Researcher: The target is bacterial cyclic pyranopterin monophosphate synthase: MLSHIDQNNQPTMVDVSQKKVTVRTAHARTLIVVPSAVLELLEDGEVQSKKGPVFQTASLAGVMGSKKTSELIPLCHPIALEDCQVNITVNENRQIQIDCLVKTSHKTGVEMEALTGATVAALTVYDMCKAVSHEIEIRETRLIEKTGGKRDYRADGA

The starting binder is: GKMKLEVKVRAIELNGEVAGLFKIYDEDSDEYLMNAIQLKEGETIEELLAELQENPDEVVEKVAQVTGRDPDDIEIESFSIEEN

Co-folded model of the target and the binder:
Amino acid sequence: MLSHIDQNNQPTMVDVSQKKVTVRTAHARTLIVVPSAVLELLEDGEVQSKKGPVFQTASLAGVMGSKKTSELIPLCHPIALEDCQVNITVNENRQIQIDCLVKTSHKTGVEMEALTGATVAALTVYDMCKAVSHEIEIRETRLIEKTGGKRDYRADGA
Amino acid sequence: GKMKLEVKVRAIELNGEVAGLFKIYDEDSDEYLMNAIQLKEGETIEELLAELQENPDEVVEKVAQVTGRDPDDIEIESFSIEEN
């Protein structure tokens, strides 16, 4: 039986009252493919747009989005994050790479907070670069690693 | 060699909230990494910087996670506050 479904086949939040508080971490990654015209604006680790610095703005939007996960994902518990970091770079494949790393002490994991942060940052990159081109693709958003719960997870090749 | 990092921190305001935004610069590769750290209630930028200076291993671990490099190959050269 799925843990988010009650006996009437209705959505419900997972009961965590019996779990202990542990240090929980999660790392999520998003890759964005952009036209070369966007990458030509890269200077000193930042893409400057008419709306301002893209990477700085998107990283902060990701942090703010991560903090609002329970407002967006209905069955997630509200969680006060102790640390949230969003890193945005251009990788070896000329893709914009977003890494969201989250840490807290809580009874439940923070993988959804990491995924939300990466996703909101990606949408912000799209929004700030769309005046250059709408040929921006948010490709893969995935969990790279989580720790501190029942079982740890690490993606292959991470 | 070692990846030698400069850590620069500044405060910005987004939607009425204040957050510390920091960049990490690797001099050898001439590459910037950009990060944001949530300020805890009651913390200032100065307190955040002091914590990073006292616990550089946390910064090193996060950089190692993102880049895939060995933590033993990463060194923090400096910390500074960047003014707007």
């Amino acid at each position: 039986m799925l843990s988010h479904i009650d006996q009437n086949n209705q959505p419900t939040m997972v009961d965590v009252s019996q779990k202990k508080v542990t240090v929980r971490t999660a790392h999520a990654r998003t890759l964005i493919v952009v036209p070369s015209a966007v990458l030509e604006l890269l200077e000193d680790g930042e893409v400057q747009s008419k709306k301002g610095p893209v990477f700085q703005t998107a990283s902060l939007a990701g942090v703010m989005g991560s903090k609002k996960t329970s407002e967006l994902i209905p069955l997630c518990h509200p969680i006060a994050l102790e640390d949230c970091q969003v890193n945005i770079t251009v990788n070896e494949n000329r893709q914009i790479q977003i890494d969201c790393l989250v840490k807290t002490s809580h009874k439940t994991g923070v993988e959804m907070e990491a995924l939300t942060g990466a996703t909101v940052a990606a949408l912000t990159v799209y929004d700030m670069c769309k005046a250059v081109s709408h040929e921006i693709e948010i490709r893969e958003t995935r969990l790279i690693e989580k720790t501190g719960g029942k079982r740890d997870y690490r993606a292959d090749g991470a | 060699g070692k990846m030698k990092l400069e850590v620069k921190v500044r405060a910005i305001e987004l939607n009425g909230e204040v957050a510390g935004l920091f960049k990490i610069y690797d001099e050898d590769s001439d590459e910037y990494l950009m990060n944001a750290i949530q300020l805890k209630e009651g913390e200032t930028i100065e307190e955040l910087l002091a914590e990073l200076q006292e616990n550089p291993d946390e910064v090193v671990e996060k950089v190692a996670q993102v880049t895939g490099r060995d933590p033993d190959d990463i060194e923090i050269e400096s910390f500074s506050i960047e003014e707007n």

Modeller: Every structure and outcome here is computed, and none is measured.

Researcher: Binder A36, in strand 3, rests on target S59 and pairs backbones with V86. Does A36L increase predicted binding, decrease it or leave it unchanged?

Modeller: It decreases sharply, and no reliable pose emerges. Leucine probably needs more room than the paired strands allow.

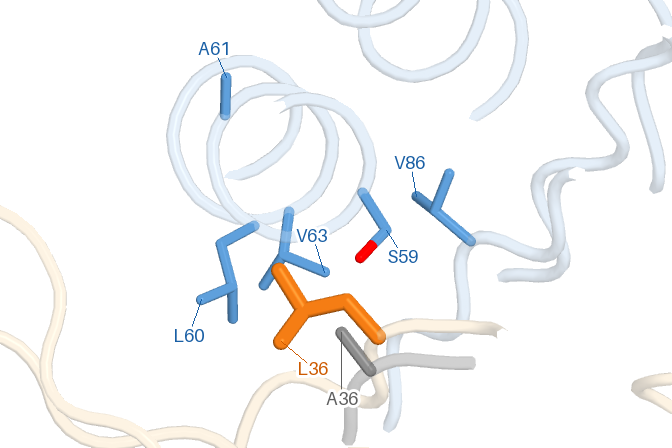
A36L overlaid on the earlier pose near S59 and V86, with the old side chain gray, the new orange and target residues blue. These views use one predicted model apiece and draw its polar contacts as dashes; the description keeps to bonds found in a majority of the models.

Researcher: Neighbouring I37 only grazes target D83, C84 and Q85. With I37T, is binding predicted to drop?

Modeller: No, it's predicted to rise greatly, making this the current lead. T37 packs against target Q85, while binder K23 and Y32 gain hydrogen bonds to target D44 and T89. A smaller, polar side chain may suit this polar patch while still favoring a strand.

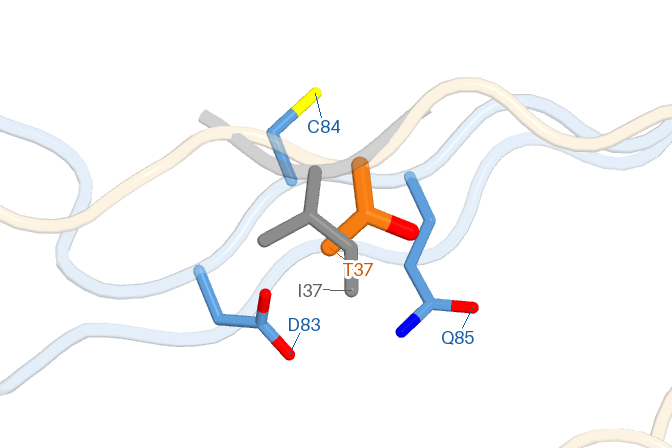
I37T beside target D83, C84 and Q85.

Researcher: Loop residue Q38 touches target K67 and C84 and hydrogen-bonds to the L81 and C84 backbones. Is Q38A a predicted improvement or regression?

Modeller: A large regression. Alanine merely brushes the target, and binder K23 loses target D44. Glutamine's reach and amide probably secure this end of the strand.

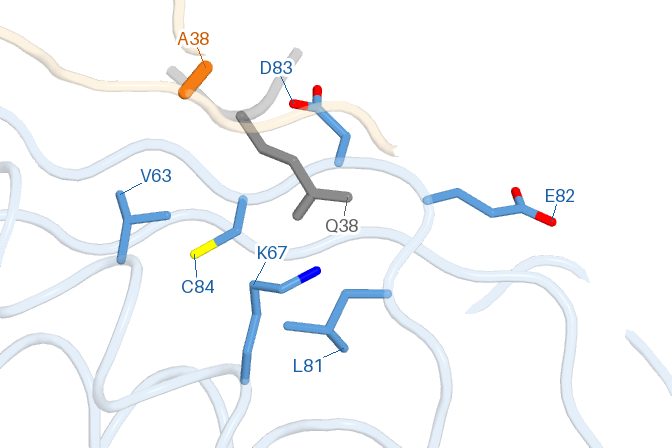
Q38A with target K67, L81 and C84.

Researcher: K62, in binder helix 2, lies against target Q85. After K62M, is binding expected to be more or less avid?

Modeller: Much less avid. Methionine still touches Q85, but the pose shifts, separating binder I12 from target Q56 and binder E17 from target M64. The local contact doesn't explain the shift.

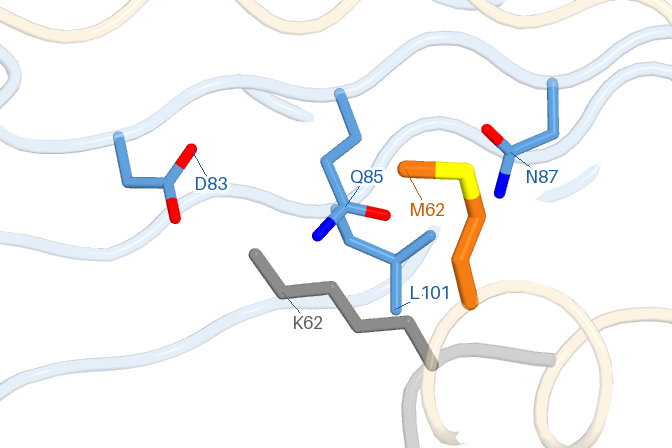
K62M near target D83, Q85 and N87.

Researcher: Binder T37 and K62 both contact target Q85. How would you classify predicted binding for T37V+K62E?

Modeller: Greatly decreased, with no dependable pose. Valine removes a hydroxyl, and glutamate may repel target D83, but their effects can't be separated.

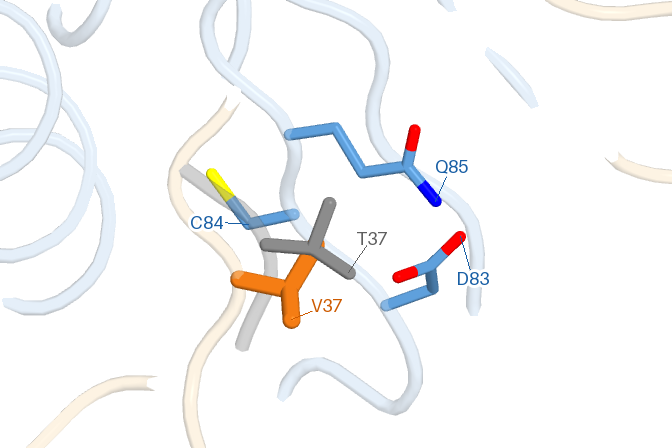
T37V beside target D83, C84 and Q85.

Researcher: Q65, also in helix 2, packs against target L101. Assuming Q65R, is binding predicted to drop?

Modeller: Yes, steeply. Arginine keeps L101 and forms a salt bridge with target E145, but approaches the positive target R154. The pose shifts and sheds contacts much as with K62M, apparently outweighing the new bridge.

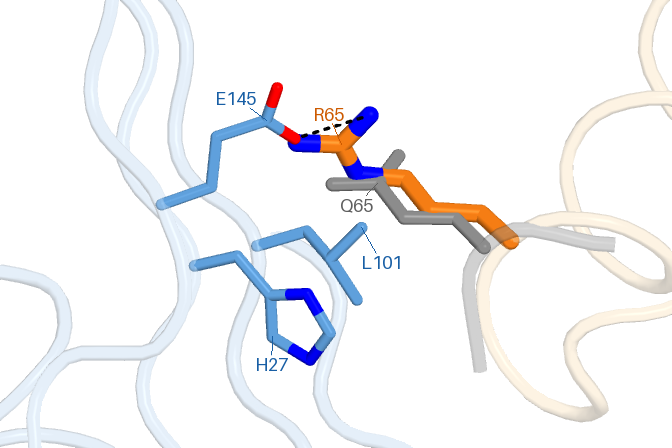
Q65R with target H27, L101 and E145.

Researcher: Binder I12, in strand 1, touches target Q56 and L60, while binder E31 skims V90. Does I12Y+E31M model as better or worse than the current lead?

Modeller: Far worse. Y12 adds a hydrogen bond to target T57 and M31 makes little contact, while binder Q38 loses its bonds to the L81 and C84 backbones. That loss may matter more, though neither swap can be singled out.

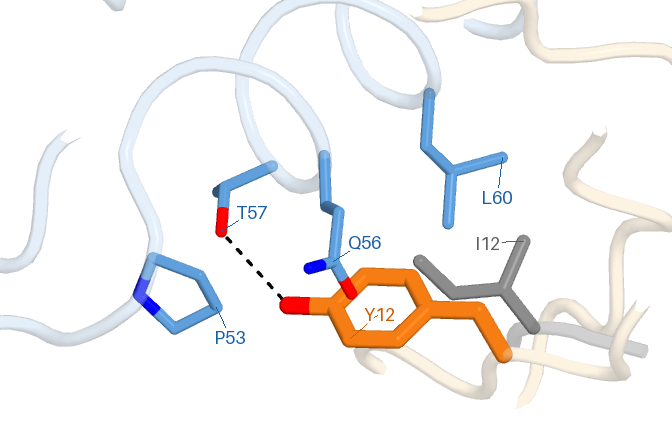
I12Y near target Q56, T57 and L60.

Researcher: In the current lead, K62 still meets target Q85, and Q65 meets L101. Is K62M+Q65R expected to bind more or less avidly?

Modeller: More avidly, and it becomes the current lead. M62 now packs against target N87, and R65 keeps L101 while bridging to E145. Each swap hurt alone, so the gain depends on the pair. Perhaps removing lysine's charge lets the helix accommodate arginine nearby without displacing the binder.

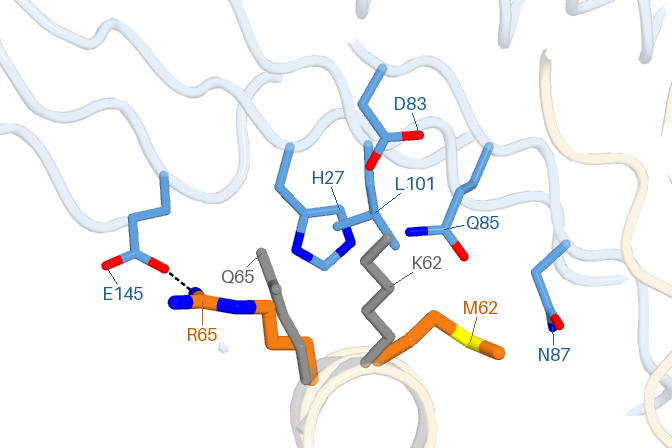
K62M+Q65R with target Q85, N87, L101 and E145.

Researcher: Binder L21, in strand 2, touches target Q56, and A36 sits on target S59. Which way does predicted binding go with L21K+A36S?

Modeller: Far down, with no trustworthy pose. Both add polarity against the target's helix, where burying a charge or hydroxyl could be costly. Either might be responsible.

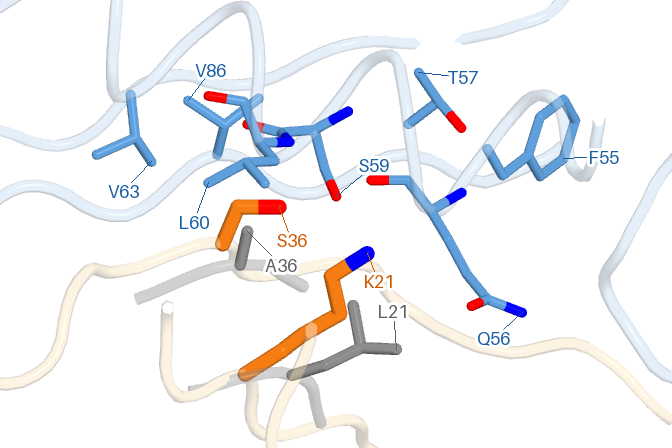
L21K+A36S overlaid on the earlier pose near target Q56, S59 and V86.

Researcher: Binder A19 only just reaches target L60, beside L21 on target Q56. Would A19R+L21F be predicted to weaken binding?

Modeller: Yes, severely, and the pose is unresolved. Both side chains grow, so crowding against the helix is plausible, though arginine's charge could also contribute.

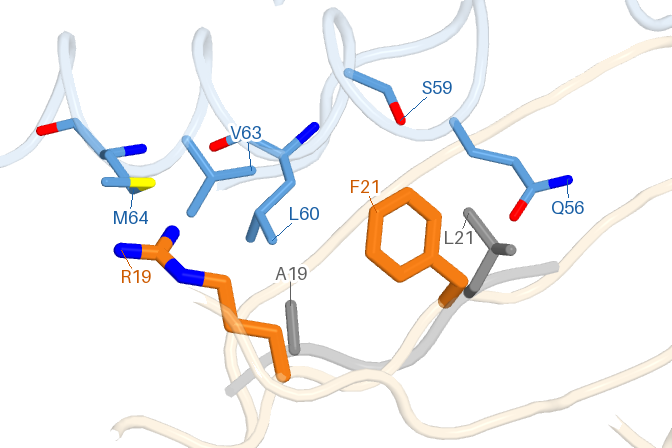
A19R+L21F overlaid on the earlier pose near target Q56, L60 and M64.

Researcher: Y32, in binder strand 3, covers target D44 and G45, and its backbone bonds to T89. Is Y32P a predicted step forward or back?

Modeller: A long step back. Proline still touches D44 and G45, but loses the T89 bond as the pose shifts. With its constrained backbone and no amide hydrogen, it probably disrupts the strand pairing.

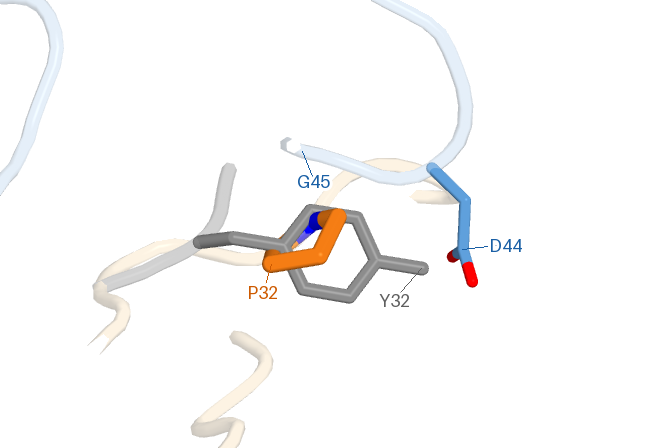
Y32P beside target D44 and G45.

Researcher: Binder L33 leans on target N87, and Q38 holds target L81 and C84. Does L33A+Q38S bind more or less avidly in the model?

Modeller: Far less avidly. The pose moves, A33 meets target G45 and T89, and S38 hardly makes contact. This fits a need for length at 38, as with Q38A, but L33A may share the blame.

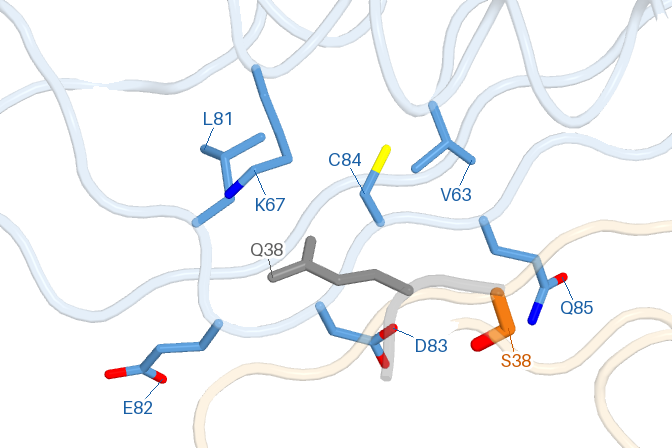
Q38S near target L81, D83 and C84.

Researcher: Binder K23 hydrogen-bonds to the backbone of target D44, and M62 packs against target N87. Is predicted binding higher, lower or level with K23Y+M62Y?

Modeller: Much lower, with no convincing pose. Rigid rings may fit poorly where flexible chains did, although neither swap is isolated.

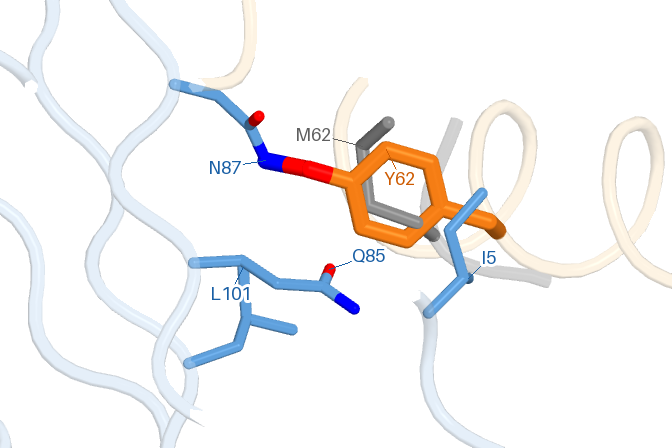
M62Y near target Q85, N87 and L101.

Researcher: Binder F22 has no consistent target contact, and L33 touches target N87. Given F22L+L33M, is binding predicted to fall?

Modeller: No, it's predicted to rise, and this becomes the current lead. M33 spans target N87 and T89, binder M34 gains target E46, and binder N35 hydrogen-bonds to target Q85. Methionine's reach may help, but L22, still without steady contact, could act through the binder's own packing.

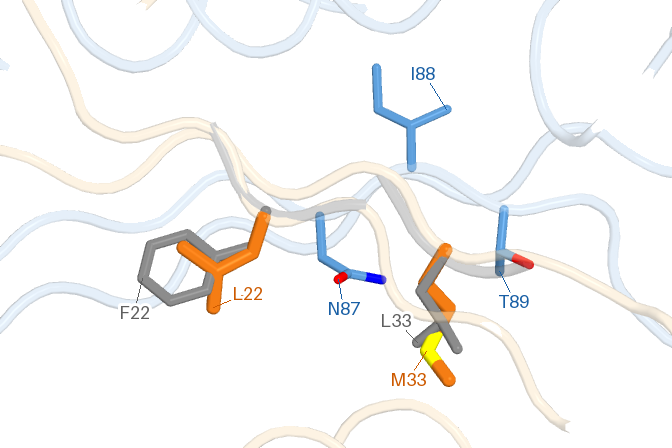
F22L+L33M with target N87, I88 and T89.

Researcher: Binder R10 hydrogen-bonds to target Q56, while binder E17 touches target M64 and forms a salt bridge with K67. Is R10Q+E17I a predicted improvement or regression?

Modeller: A large regression. Q10 scarcely reaches Q56, and I17 keeps M64 but cannot pair with K67. Binder I12 and M34 also lose Q56. The missing polar links probably matter, in unknown proportions.

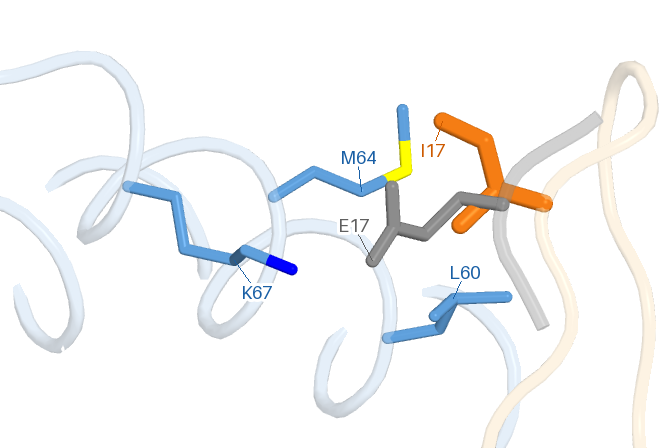
E17I near target L60, M64 and K67.

Researcher: Which design is best overall?

Modeller: The one carrying F22L+L33M+I37T+K62M+Q65R, predicted to bind far better than the start, with a confidently modelled interface: GKMKLEVKVRAIELNGEVAGLLKIYDEDSDEYMMNATQLKEGETIEELLAELQENPDEVVEMVARVTGRDPDDIEIESFSIEEN

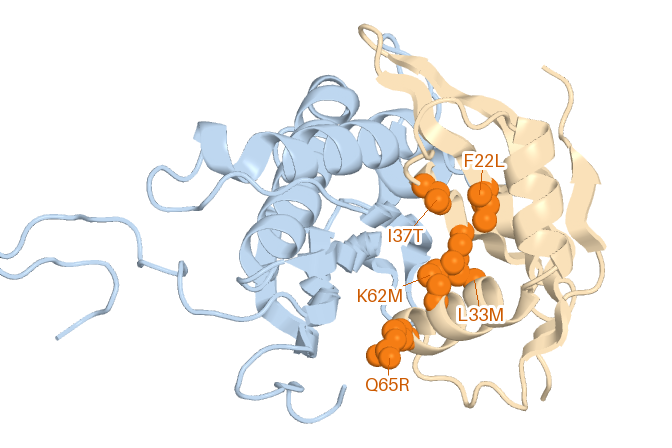
The final complex, with the target pale blue, the binder pale orange and side chains changed from the start as orange spheres.

Researcher: What does this target want from a binder?

Modeller: The predictions favor a strand, binder 32 through 38, paired with the target's backbone from C84 to T89. Along it, they favor tiny alanine at 36, polar threonine at 37, glutamine's long amide at 38 and methionines at 33 and 34.

Against the target's helix, the best design places aliphatic I12 and L21, with R10 bonding to target Q56 and E17 pairing with target K67. Binder K23 and Y32 hold the target's D44 loop. Over the target's sheet, M62 and R65 are favored only together, meeting target N87, L101 and E145.

The predictions argue against bulk at 36, proline at 32 and short side chains at 38. Less certainly, since those swaps came in pairs, they discourage enlarging or charging 19 and 21, rings at 23 and 62, and uncharged residues at 10 and 17. An added hydrogen bond or salt bridge appears to help little if the rest of the interface slips.